The binder covered a largely helical surface near the N-terminus of an ASCH domain-containing protein from Hyphomicrobium, along with a neighbouring strand and part of the C-terminal tail. It was a nanobody (VHH), numbered here sequentially along its chain. All structures and changes in binding described below were computed rather than measured.

Target sequence: MVAINFQAQFVFDIRAGVKTQTIRQTARCKSGDELQLYTGQRTKACELIGTATCAICEPITIADDFLAVRHWRLPAGDAEHIAKIDGFASLAAMRDWFRERYGLPFTGHRIMWHDFKNANGEG

Starting binder sequence: EVQLVESGGGLVQPGGSLRLSCAASDYSLSEMSMGWYRQAPGKGREFVAAITSGGGTGYADSVKGRFTISRDNSKNTVYLQMNSLRAEDTAVYYCAANYKTYDSKIYWGQGTQVTVSS

In the starting complex, binder Ser33, Tyr37, Ala50, Ala96 and Asn98 surrounded target Phe12. Binder Ser33 and Lys100 made polar contacts with target Asp13, while framework Tyr37 hydrogen-bonded to target Arg15 and Glu47. Framework Glu46 and Phe47 lay against the target's tail. Each variant was made from the running best, initially this design.

The first variant, G58Y/Y99Q, changed a CDR2 glycine that grazed target Arg15, Ala16 and Asn118, and a CDR3 tyrosine at the edge of target Gln9. Predicted affinity was much lower. No reliable binding pose emerged. An aromatic ring may not have fitted where glycine faced the helix, although the two mutations were not separated.

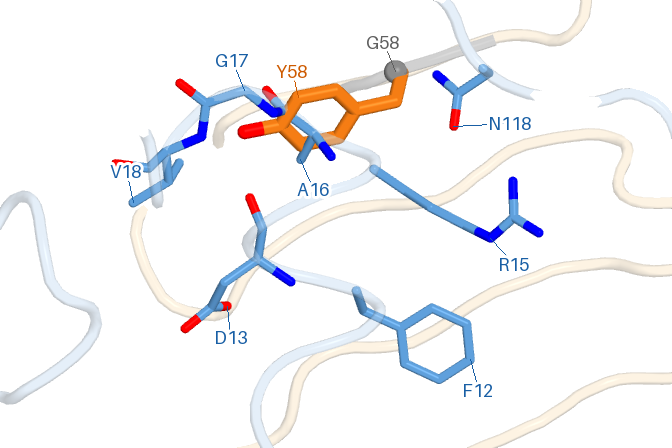
G58Y overlaid on the earlier pose, with the old residue gray, the new one orange and target residues, including Arg15, Ala16 and Asn118, blue. Only one of the repeated predictions is pictured each time, with dashes for its possible hydrogen bonds; some don't hold up in repeat predictions, and the text doesn't count them.

T57I/Y102P/D103E altered three lightly engaged residues: CDR2 Thr57 near target Ala16, and CDR3 Tyr102 and Asp103 near target Gln9. Predicted affinity was higher, and this became the running best. The new side chains made little contact, but binder Asn98 gained hydrogen bonds to the backbone of target Ala8 and Gln9, and the binder's Thr101 backbone bonded to Gln9. Proline may have shaped CDR3 favourably, outweighing the contacts lost by binder Ser33 and Ala96.

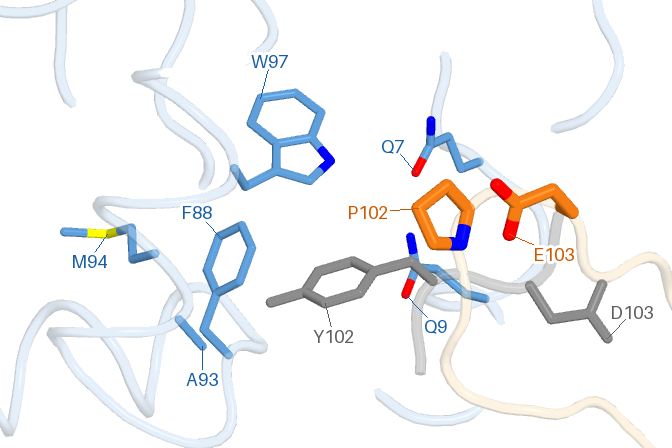
Y102P and D103E near target Gln7, Gln9 and Trp97.

N98T/E103N replaced the asparagine that made those backbone bonds and leaned on target Phe12, plus a glutamate without a steady partner. The variant had higher predicted affinity and was carried forward. Thr98 packed against target Ala8, Gln9 and Phe12, while Asn103 remained free. Binder Ser33 and Ala96 recovered their contacts with target Asp13 and Phe12, respectively. Compact packing may have suited this spot better than asparagine's hydrogen bonds.

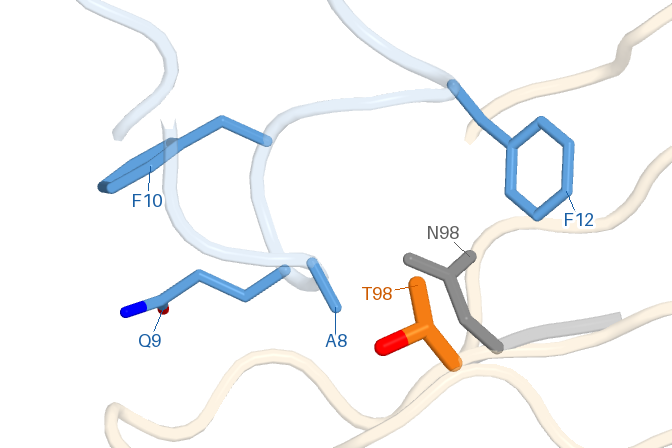
N98T beside target Ala8, Gln9 and Phe12.

In A96M/P102K, the original alanine rested on target Phe12 and the proline's backbone bonded to target Gln7. Predicted affinity came out lower. Met96 still met Phe12 and Lys102 formed a salt bridge with target Glu100, but binder Ser33 and Tyr37 lost their hydrogen bonds to target Asp13 and Arg15. The longer methionine may have nudged the helix away from these partners.

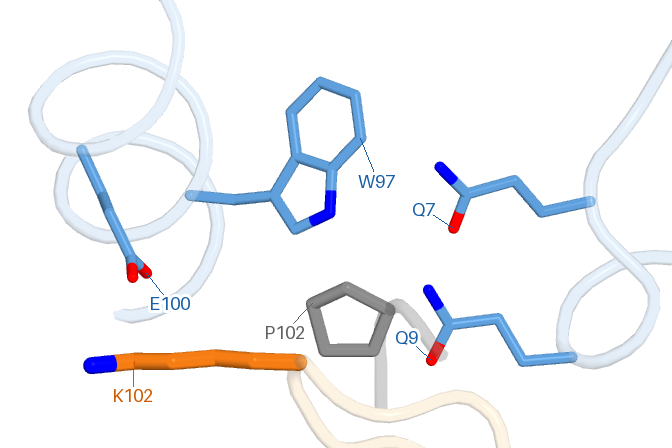
P102K with target Gln7, Trp97 and Glu100.

I57R/K105G changed residues that only brushed target Ala16 and Ala8, respectively. Predicted affinity was essentially unchanged, and the running best was retained. Both replacements stayed just as peripheral, suggesting that neither position placed strong demands on size or charge.

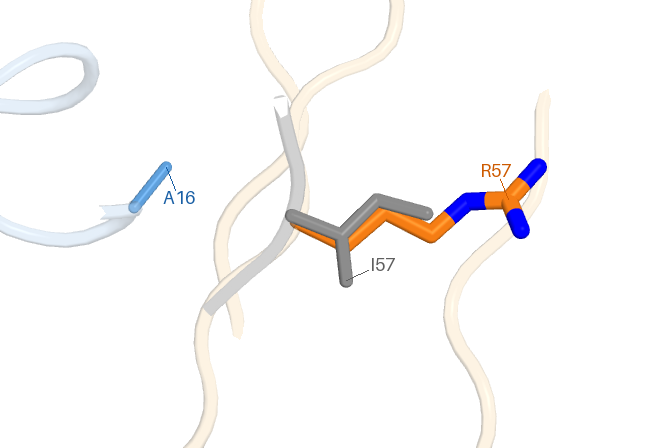
I57R next to target Ala16.

G56K/Y99R/T101P involved Gly56, close to target Ala16 and Val18, Tyr99, close to target Gln9, and Thr101, whose backbone bonded to Gln9. The result was lower predicted affinity. Lys56 reached Val18, Arg99 stayed marginal, and Pro101 traded the hydrogen bond for packing against target Gln9, Phe10 and Phe88. Binder Lys100 also lost its bonds to the target backbone. The added packing apparently did not make up for the disturbed polar contacts.

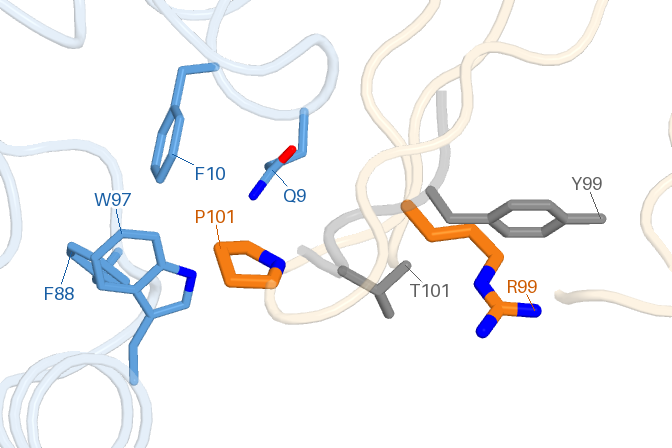
T101P and Y99R near target Gln9, Phe10 and Phe88.

M34F/G56L/I106V changed CDR1 Met34, which skirted target Phe12, together with Gly56 and the CDR3 isoleucine lying against target Val11. Predicted affinity was far lower. Phe34 gained no contact, Leu56 met target Val18, and the shorter Val106 no longer reached Val11. Lost hydrophobic contact could have contributed, as could crowding at position 34, which usually points into a nanobody's core.

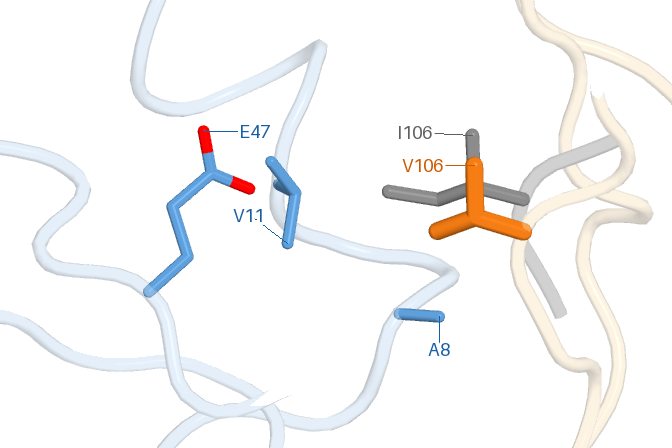
I106V with target Ala8, Val11 and Glu47.

S33W/M34L/A96L replaced three residues around target Phe12, including the serine that hydrogen-bonded to target Asp13. This gave much lower predicted affinity, and the complex could not be modelled with confidence. Tryptophan and leucine at positions 33 and 96 probably took up space that the target's phenyl ring needed.

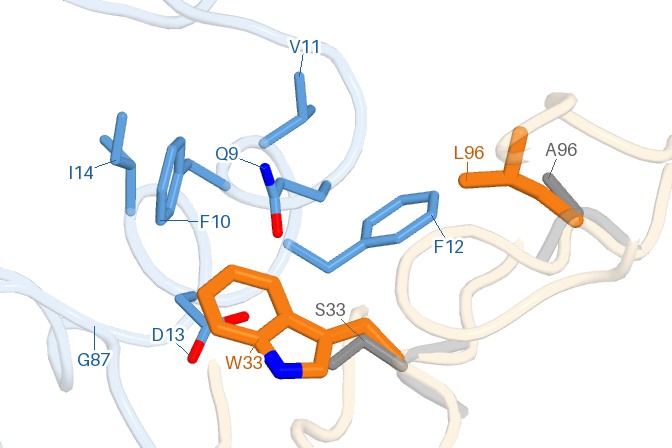
S33W and A96L superimposed on the earlier pose around target Phe12 and Asp13.

G58D/I106V combined mutations at the glycine facing target Arg15 and Ala16 and the isoleucine on target Val11. Predicted affinity was again much lower, with no dependable pose. Aspartate might in principle have paired with Arg15, but there may have been no room for it. Since I106V had already appeared in a poor variant, either mutation could have been responsible.

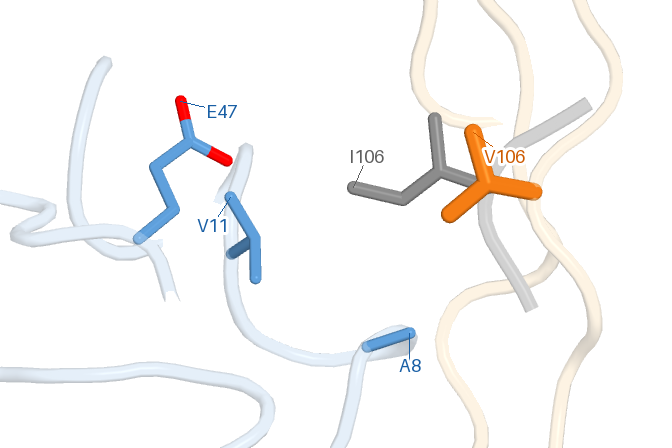
I106V laid onto the earlier pose near target Ala8, Val11 and Glu47.

T52H/A96K exchanged a CDR2 threonine touching target Asp13 and the alanine touching target Phe12. The pair left predicted affinity far lower and the binder's placement uncertain. Burying a long, charged lysine beside a phenyl ring was probably costly, and histidine may have added crowding.

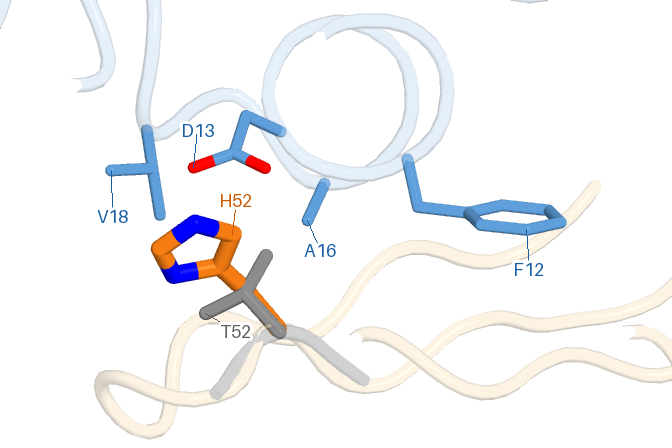
T52H overlaid on the earlier pose beside target Phe12, Asp13 and Val18.

S33N/M34A/I57T changed the serine contacting target Phe12 and Asp13 and the adjacent methionine, and restored threonine near target Ala16. Predicted affinity was higher, making this the running best. Asn33 kept both of serine's contacts, while Ala34 and Thr57 remained marginal. Binder Tyr37 and Glu46 regained packing against target Glu47 and Asn120, although binder Lys100 lost its bonds to the target backbone. The same framework gains had accompanied I57R/K105G without benefit, so the contacts did not clearly explain the result; a subtle adjustment of CDR1 was one possibility.

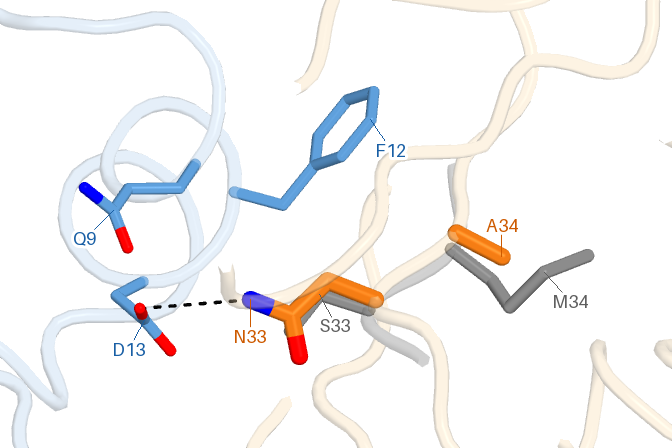
S33N and M34A with target Gln9, Phe12 and Asp13.

G58L/Y59R/T98D altered two CDR2 residues bordering target Asn118 and the threonine seated on target Gln9 and Phe12. Much lower predicted affinity followed, and no trustworthy pose was found. Bulk at position 58 and a carboxylate against the target's aromatic ring were both plausible causes.

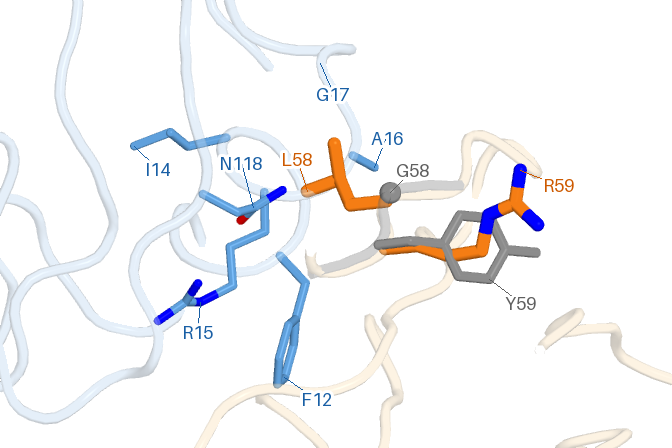
G58L and Y59R placed on the earlier pose near target Arg15, Ala16 and Asn118.

G35S/K100N/I106T changed residues that by then made only glancing contacts: Gly35 with target Phe12, Lys100 with target Gln9, Asp13 and Ala89, and Ile106 with target Ala8, Val11 and Glu47. Predicted affinity was much lower. Without a reliable pose the cause remained open, but glycine may have mattered by leaving room for Phe12.

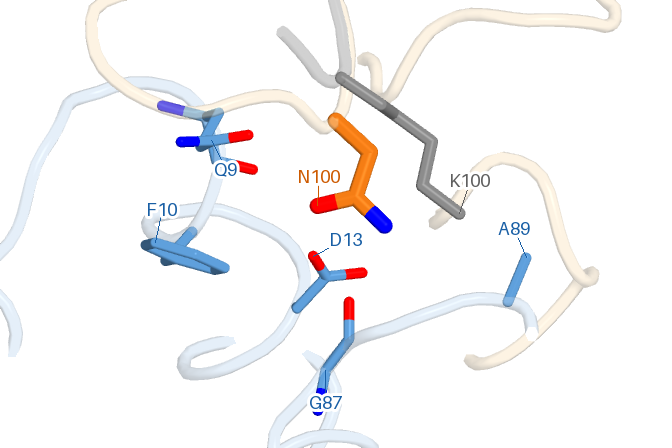
K100N superimposed on the earlier pose with target Gln9, Asp13 and Ala89.

G56D/T101V/I106D replaced the glycine near target Val18, the threonine bonded through its backbone to target Gln9, and the isoleucine near target Val11. Its predicted affinity was far lower. Asp56 pressed against Val18, Val101 lost the hydrogen bond, and Asp106 only grazed target Ala8. Putting charges beside nonpolar patches probably carried a desolvation cost.

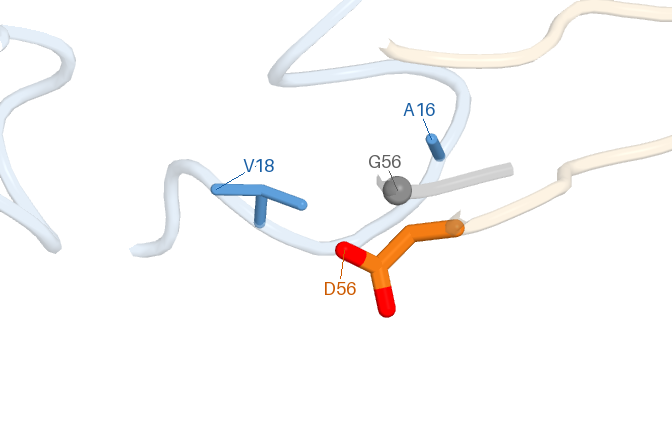
G56D beside target Ala16 and Val18.

In T52I/P102T, the outgoing residues lay against target Val18 and Trp97, respectively. Predicted affinity proved lower. Ile52 kept Val18 and added target Phe12, but Thr102 scarcely reached Trp97, and binder Thr101 lost its backbone bond to target Gln9. Removing proline may have loosened CDR3, though a cost from isoleucine could not be excluded.

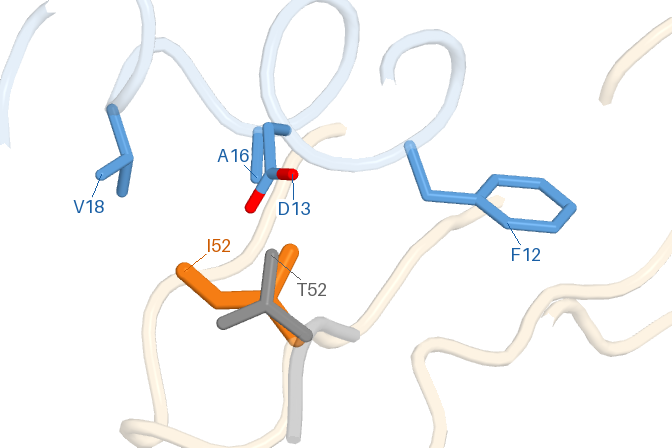
T52I among target Phe12, Asp13, Ala16 and Val18.

N33S/G56N/T98N returned two residues flanking target Phe12 to their starting identities and changed the glycine near target Val18. Predicted affinity was much lower. Ser33 lacked the bond to target Asp13, Asn56 contacted Val18, and Asn98 bonded to the backbone of target Ala8 but gave up packing on Gln9. This was consistent with a preference for Asn33 and Thr98, although the loss of Gly56 may also have counted.

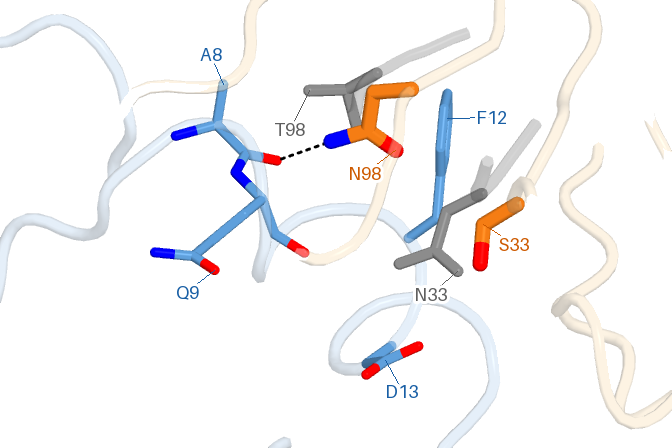
T98N and N33S with target Ala8, Gln9, Phe12 and Asp13.

A34V/T52A/G58S modified the alanine near target Phe12, the threonine on target Val18 and the glycine facing target Arg15 and Ala16. The variant had far lower predicted affinity and no well-defined pose. Even serine may have been too large at position 58, but reduced packing at 52 or added bulk at 34 could also have been involved.

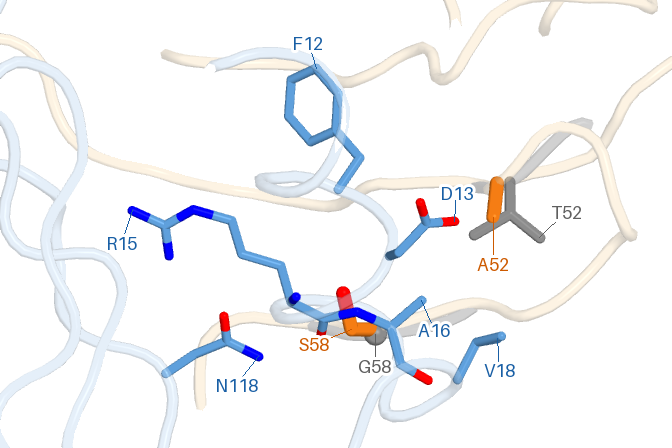
T52A and G58S overlaid on the earlier pose near target Arg15, Ala16 and Val18.

K100R/P102Q/I106Y changed the lysine near target Asp13, the proline on target Trp97 and the isoleucine near target Val11. Predicted affinity stayed about level, and the variant was not carried forward. Arg100 formed a salt bridge with Asp13, Gln102 kept the Trp97 contact, and Tyr106 packed against target Val11 and Phe12 while bonding to target Glu47. Loss of the backbone bond from binder Thr101 to target Gln9 may have offset these gains.

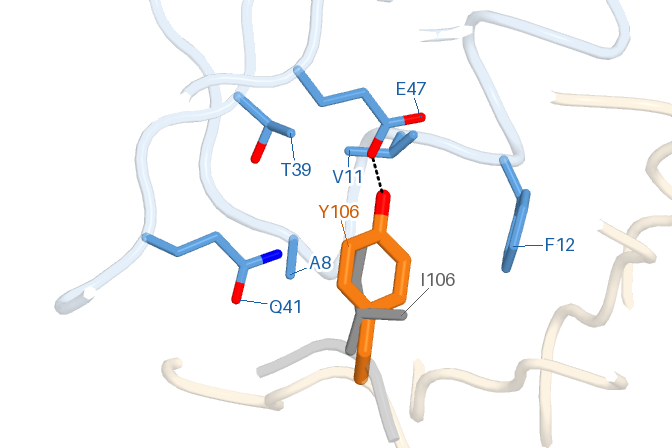
I106Y with target Val11, Phe12 and Glu47.

The best design overall was therefore the one produced by S33N/M34A/I57T. It differed from the start by S33N/M34A/N98T/Y102P/D103N, with much higher predicted affinity and a confidently modelled interface.

Final binder sequence: EVQLVESGGGLVQPGGSLRLSCAASDYSLSEMNAGWYRQAPGKGREFVAAITSGGGTGYADSVKGRFTISRDNSKNTVYLQMNSLRAEDTAVYYCAATYKTPNSKIYWGQGTQVTVSS

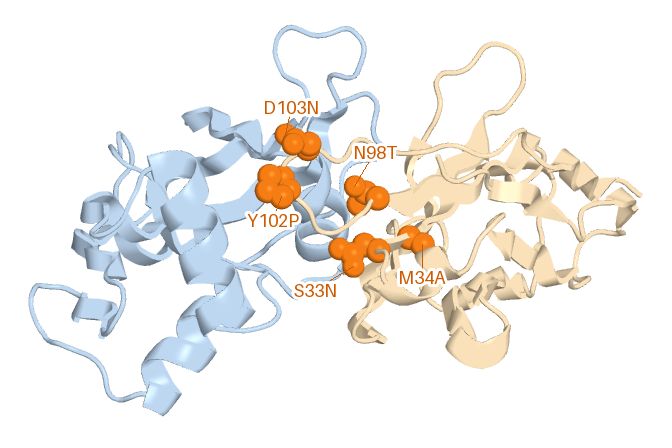
The whole final complex, with the target pale blue, the binder pale orange and side chains that differ from the start as orange spheres.

Because mutations were always combined, preferences at single positions remained inferences. Above all, the predictions favoured a pocket for target Phe12, lined by binder Tyr37 and the compact Asn33, Ala50, Ala96 and Thr98, with small residues at 34 and 35. Polar anchors surrounded it, from binder Asn33 to target Asp13 and from binder Tyr37 to target Glu47, while framework Glu46 and Phe47 held the target's tail. In CDR3, they favoured Pro102 against target Trp97 and an intact backbone bond from Thr101 to target Gln9. In CDR2, they favoured Thr52 against target Val18 and glycine at 56 and 58, where every replacement accompanied lower predicted affinity. Binder positions 57, 103 and 105 appeared permissive. The predictions argued against bulky or charged residues in the Phe12 pocket, smaller or acidic residues at 106, and extra contacts gained at the expense of the anchoring hydrogen bonds.